User: The surface this nanobody covers is a helix and the adjoining loop of a VOC domain-containing protein from the Terrabacteria group.

Target: MATARIGSITLDCDDPVALADFWSAMLDGVVTHTTERYACVRAGSLVLTALRVPDHRPPEWPGGAVPKQMHLDLVVADLDDGAAEAVRLGARLSPEQFAPELCRVLFDPAGHPFCVCLDREPF

Starting nanobody: QVQLQESGGGLVQAGGSLRLSCAASGSNFSNAQMGWYRQAPGKQREFVAISLGDLTLYAGSVKGRFTISRDNAKNTVYLQMNSLEPEDTAVYYCNVNTSRGNYWGQGTQVTVSA

Predicted complex (target, then binder):
């Protein structure tokens, strides 16, 4: 029996509604709660919480003064189509790419890096 | 000072073709992400195409009809637009995105008549 289960993953931002709208569209999810300080997105068993924080400083990747420490890896059927749709929805394609035949690095509207990847182990 | 100059816009009948050019100056952009966005009247600016190294991405609405290419020696990005439709009518903006800055051109009008 596990001690805990994952309730949500929280993403800091300056605009919870905009970030939640992006992730709900990206994951075919539903915005379930909205307040002035946060908005929640449910996509299957995953809950993402977009949390307004004062003086939000987007992480940088690769490296930088505010380095990324966590990111989401999203599985897509096609890398180009997945990356293009993310950009259409408001993501920004990273000018730096590592292993672009397998994954593409983007930033969400709050500046958090994430990847769209082909299905492969350990996924 | 970074400057972007679009050219090649105009009026064309549906089914026709145009080629847009964007010349960048003020820095070397051979490793930069270069691309095209467009804005139709009453709509938000939308993504059209991106070139980054060997990677090219297209909005679903233009895939198969538009081709982005670049000439790094000339700091220039191109958009070949074929099989144009009235829905492609918009101001087209050149974009250069680097770690140092995100730069936009002034835009060029493309009008596709039925």

How should I read the comparisons?

Expert: Every structure and outcome is computed, with no experimental confirmation. Numbering is sequential along each chain, without an antibody scheme. Replacements are always in the binder, and each variant builds on the running best.

User: In CDR2, Thr56 grazes target Asp80, while Leu57 rests against target Asp80, Ala83 and Leu93. Is Thr56Lys/Leu57His predicted to bind better or worse than the starting design?

Expert: Far worse, with no reliable pose. Polar histidine may suit this partly hydrophobic patch poorly, though the lysine could also be responsible.

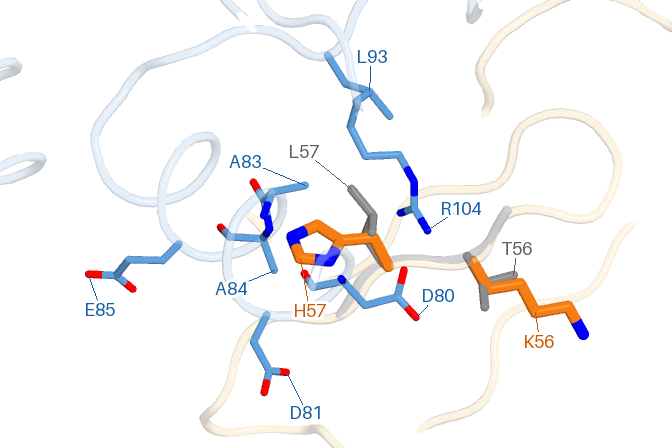
Thr56Lys/Leu57His laid onto the earlier pose near target Asp80, Ala83 and Leu93, with old side chains gray, new ones orange and target residues blue. Here and below, any dashes link polar atoms that lie close in one sampled model; the text counts only contacts that most of the models share.

User: Ala32 in CDR1 has no stable contact, and Leu52 in CDR2 lies against target Pro95. Does Ala32Ser/Leu52Gly improve predicted affinity?

Expert: No, predicted affinity is far poorer, and the placement is uncertain. Glycine removes the side chain covering the proline, a plausible cause, but the serine is not tested separately.

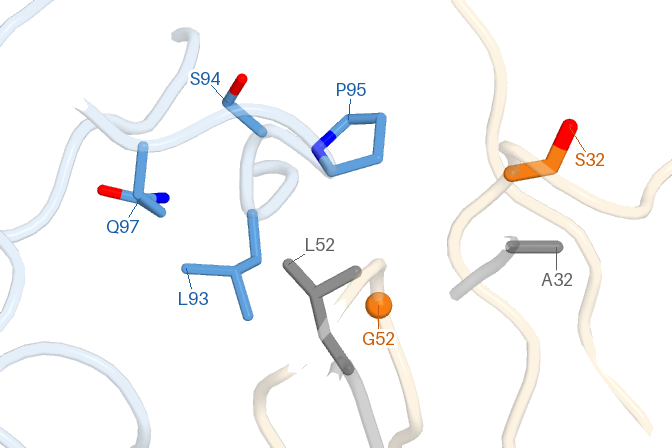
Ala32Ser/Leu52Gly near target Leu93, Ser94 and Pro95.

User: Take that same leucine on target Pro95. Is it true that Leu52Trp would impair predicted recognition?

Expert: True, severely, and no convincing pose emerges. Tryptophan is hydrophobic too, so its bulk is the likely problem.

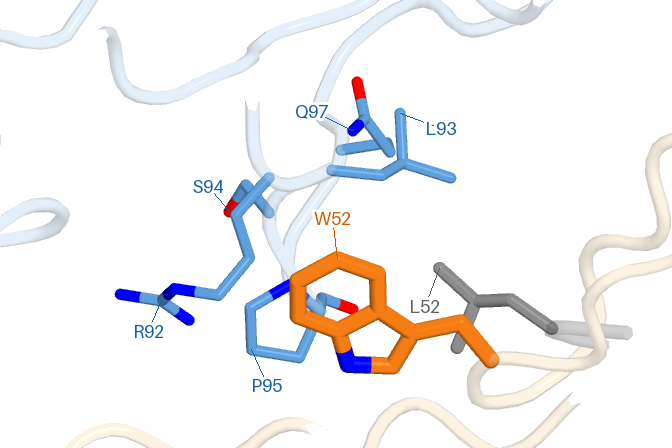
Leu52Trp beside target Leu93 and Pro95.

User: Leu55 in CDR2 leans on target Arg104. Is predicted binding preserved, improved or reduced following Leu55Ile?

Expert: Improved, making this the running best. Ile55 keeps target Arg104 and reaches Pro100, while binder Phe47 gains target Arg88. Branching nearer the backbone may fit this surface better.

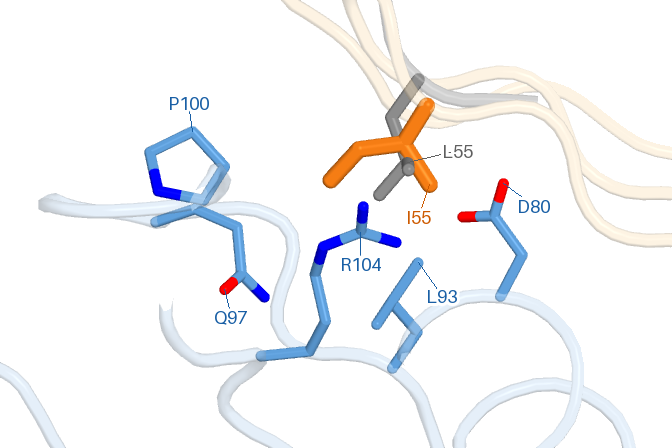
Leu55Ile with target Gln97, Pro100 and Arg104.

User: Asn31 in CDR1 brushes target Pro95. Does Asn31Gly compromise predicted recognition?

Expert: No, it is about the same, and the running best stays. Glycine makes no lasting contact, suggesting the asparagine contributes little.

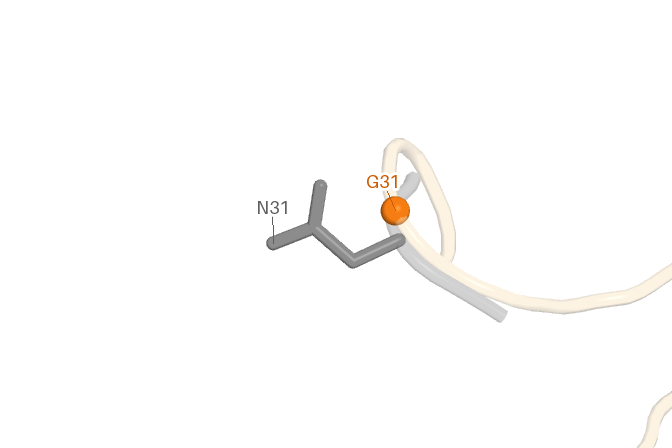
Asn31Gly, with no target residue close enough to draw.

User: Gln33 in CDR1 sits against target Leu93 and hydrogen-bonds to its backbone. Which way does Gln33Asn move predicted binding?

Expert: Sharply downward. Asn33 keeps those contacts and adds target Arg92, but the pose shifts. Binder Tyr37 gains hydrogen bonds to the target helix, while Phe47 loses target Val87 and Arg88, and Ile55 loses target Arg104. In this background, the shorter amide may keep its bond at the expense of packing elsewhere.

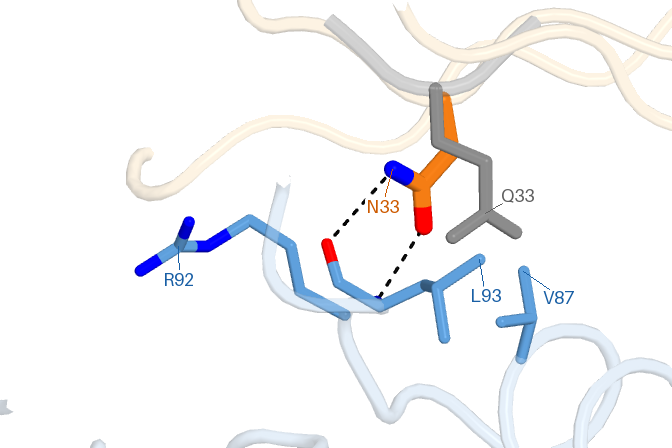
Gln33Asn near target Val87, Arg92 and Leu93, with the old binder laid onto the new pose.

User: In CDR3, Asn97 skims target Arg92, Leu93 and Pro95, and Asn102 has no consistent contact. Would Asn97His/Asn102Arg be expected to bind better or worse?

Expert: Better in the prediction, so both carry forward. His97 settles against target Arg92, and Arg102 grazes target Val87 and Gly90. Binder Ile55 gains target Leu93 and Gln97, though Gln33 loses its packing against target Leu93. The histidine ring may offer the arginine a broader surface, but neither replacement can take sole credit.

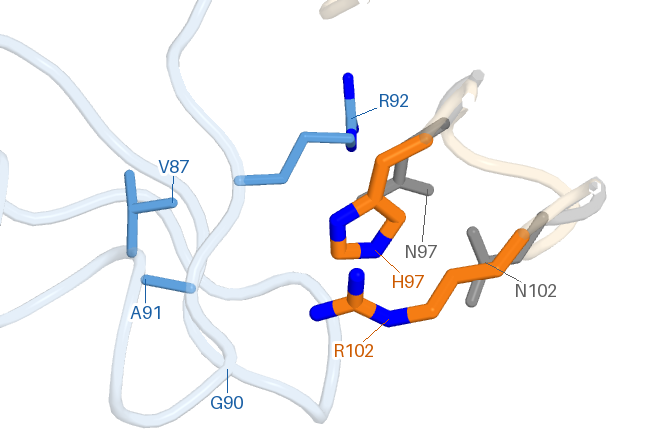
Asn97His/Asn102Arg near target Val87, Gly90 and Arg92, with the old binder laid onto the new pose.

User: Leu57 now covers target Asp80, Ala83 and Ala84, and Thr98 in CDR3 brushes target Arg92. Does Leu57Tyr/Thr98Asn give better predicted affinity?

Expert: No, it is predicted to be much poorer, with no dependable pose. Tyrosine may be too large to lie against the helix, although the asparagine may share the blame.

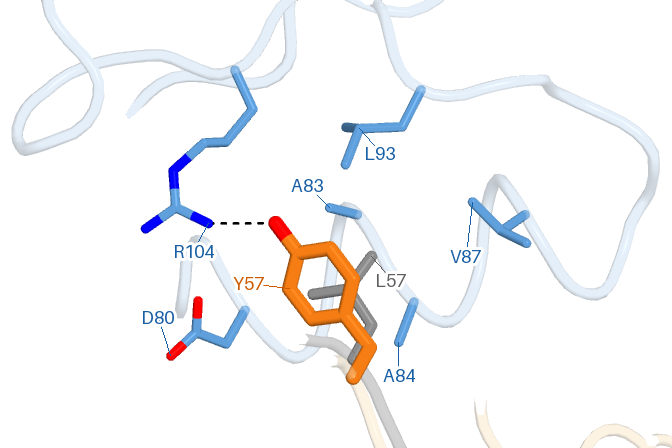
Leu57Tyr beside target Asp80, Ala83 and Ala84.

User: Thr56 now has no stable contact, and Ser99 in CDR3 just reaches target Arg92. Would Thr56Leu/Ser99Asp impair predicted recognition?

Expert: Yes, it would. Leu56 finds no partner, and Asp99 only grazes target Arg92, forming no salt bridge despite their opposite charges. The contacts do not explain the loss.

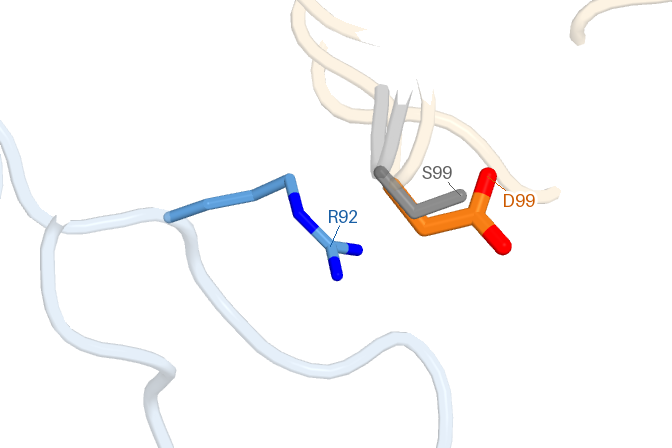
Ser99Asp near target Arg92.

User: Gly53 in CDR2 makes no regular contact. Does Gly53Val preserve, improve or reduce predicted binding?

Expert: It reduces it, even though Val53 meets target Pro95 and binder Leu52 gains target Ser94. The loop may need backbone angles that glycine adopts more easily than valine.

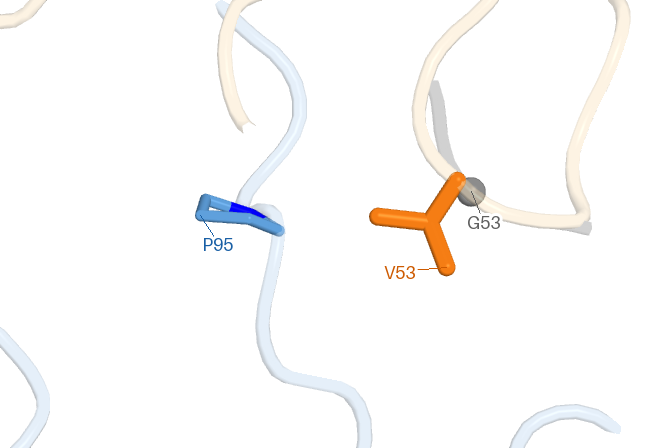
Gly53Val beside target Pro95.

User: Leu52 rests on target Leu93 and Pro95, and Tyr58 in CDR2 brushes target Ala84. Does Leu52Val/Tyr58Phe compromise predicted recognition?

Expert: No, it is essentially unaffected, and the running best stands. Both new residues keep the old contacts, while binder Asn31 gains packing against target Pro95 and Gln33 against target Arg92. A smaller aliphatic side chain apparently suffices at position 52.

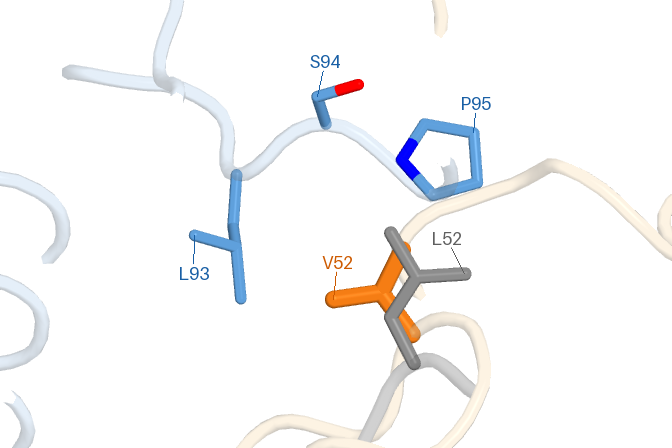
Leu52Val with target Leu93, Ser94 and Pro95.

User: Asn31 lightly touches target Pro95, and Gln33 hydrogen-bonds to the backbone of target Leu93. In which direction does Asn31Met/Gln33Asn take predicted binding?

Expert: Upward, and this becomes the running best. Met31 lies against target Pro95, while Asn33 keeps the bond and packs against target Leu93. Gln33Asn fared badly alone, so its effect seems to depend on context, perhaps the methionine or the CDR3 replacements now present.

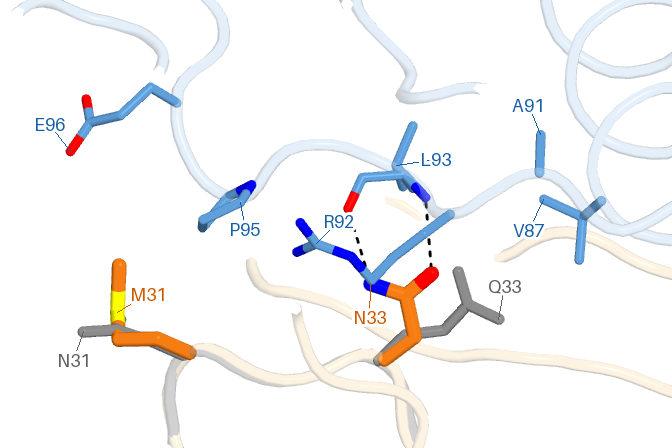
Asn31Met/Gln33Asn near target Arg92, Leu93 and Pro95.

User: Leu57 still covers target Asp80, Ala83 and Ala84, and Arg102 grazes target Gly90. Is Leu57Glu/Arg102Lys predicted to bind better or worse?

Expert: Much worse, and the model cannot place it with confidence. Glutamate brings negative charge near target Asp80 and Asp81, a likelier cause than the conservative lysine, though neither is isolated.

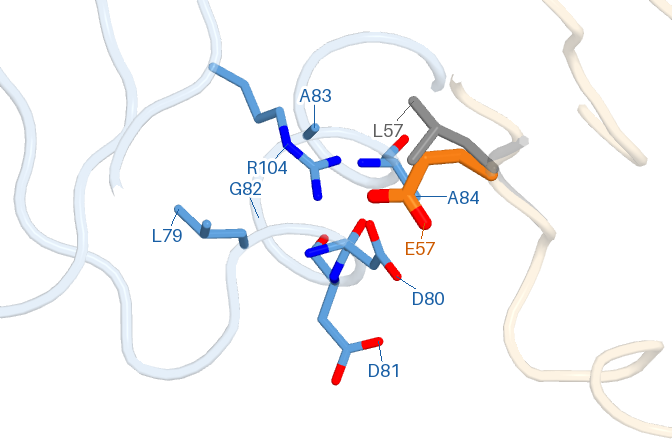
Leu57Glu laid onto the earlier pose near target Asp80, Asp81, Ala83 and Ala84.

User: Met31 sits against target Pro95. Does Met31Lys raise predicted affinity?

Expert: No, predicted affinity is about equal, so methionine stays. Lysine's long chain keeps the proline contact, and its amine forms a salt bridge with target Glu96. Such an exposed pair may gain little over contact with water.

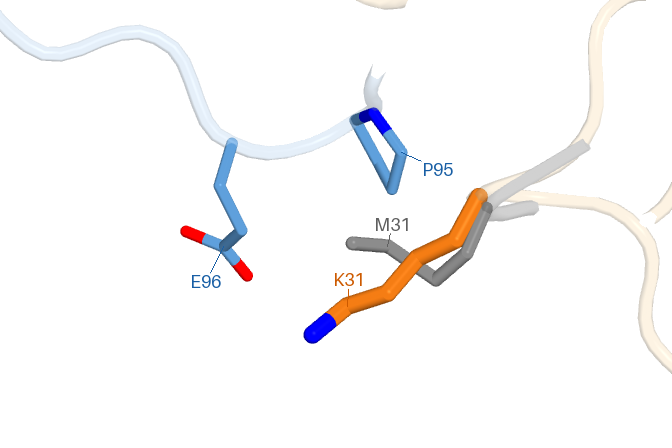
Met31Lys with target Pro95 and Glu96.

User: Ile55 spans target Leu93, Gln97 and Arg104, and Tyr58 skims target Ala84. Is it true that Ile55Val/Tyr58Phe would impair predicted recognition?

Expert: True. Val55 retains only target Leu93, while Phe58 still grazes target Ala84. Since Tyr58Phe also appeared in a neutral variant, valine's shorter reach is the likelier cause.

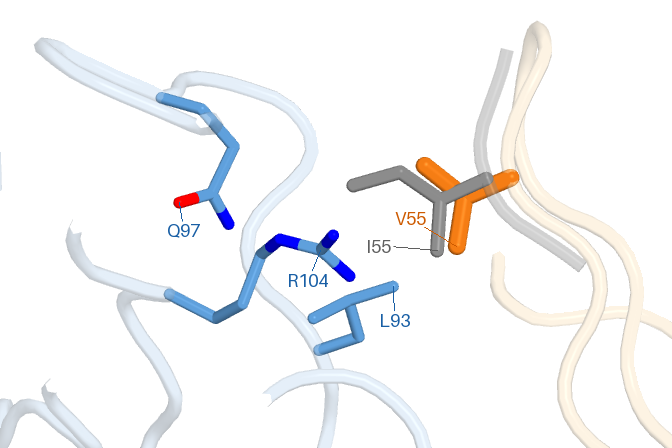
Ile55Val near target Leu93, Gln97 and Arg104.

User: Thr98 brushes target Arg92, and Arg102 brushes target Gly90. Is predicted binding preserved, improved or reduced with Thr98Leu/Arg102Tyr?

Expert: Greatly reduced. Leu98 grazes target Pro95 and Tyr102 lies against target Arg92. Other contacts form, including a hydrogen bond from binder His97 to the backbone of target Leu93. But binder Met31 loses target Pro95, and Asn33 and Ile55 lose their packing against target Leu93. The new side chains may unsettle the fit along the target loop.

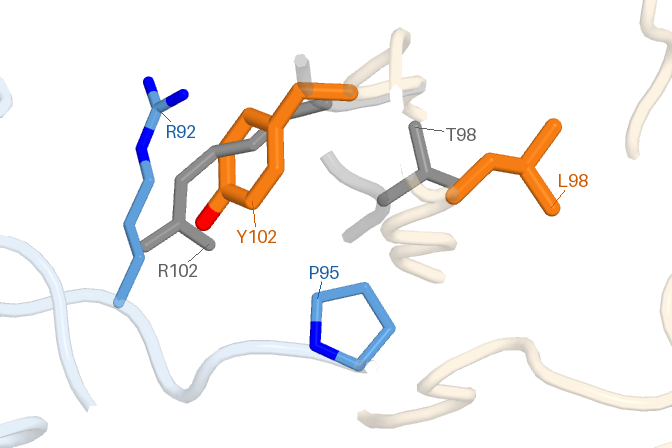
Thr98Leu/Arg102Tyr near target Arg92 and Pro95, with the old binder laid onto the new pose.

User: Which design is best overall?

Expert: The one carrying Asn31Met/Gln33Asn/Leu55Ile/Asn97His/Asn102Arg, which has a confidently modelled interface and is predicted to bind far better than the start.

Its sequence: QVQLQESGGGLVQAGGSLRLSCAASGSNFSMANMGWYRQAPGKQREFVAISLGDITLYAGSVKGRFTISRDNAKNTVYLQMNSLEPEDTAVYYCNVHTSRGRYWGQGTQVTVSA

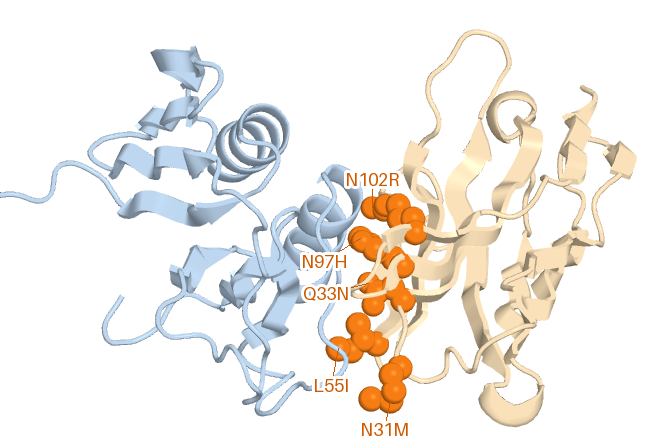
The final complex, with the target pale blue, the binder pale orange and side chains that differ from the start as orange spheres.

User: What does this target want from a binder?

Expert: The predictions favor mid-sized aliphatic side chains in CDR2: leucine at 57 against the target helix, isoleucine at 55 reaching target Leu93, Gln97 and Arg104, and leucine or valine at 52 over target Leu93 and Pro95. Binder Phe47 and Ile50 cover target Val87, and Lys63 pairs with target Asp81, though none of these is varied.

Along the target loop, they favor methionine or lysine at 31 against Pro95, an amide at 33 bonding to the Leu93 backbone, and histidine at 97 against Arg92, accompanied by arginine at 102. Asparagine at 33 succeeds only alongside other replacements.

They disfavor tryptophan at 52 and valine in place of Gly53. Paired replacements also caution against glycine at 52, valine at 55, polar, charged or aromatic residues at 57, and leucine at 98 with tyrosine at 102. An added contact is no guarantee of better predicted binding, especially when existing packing is lost.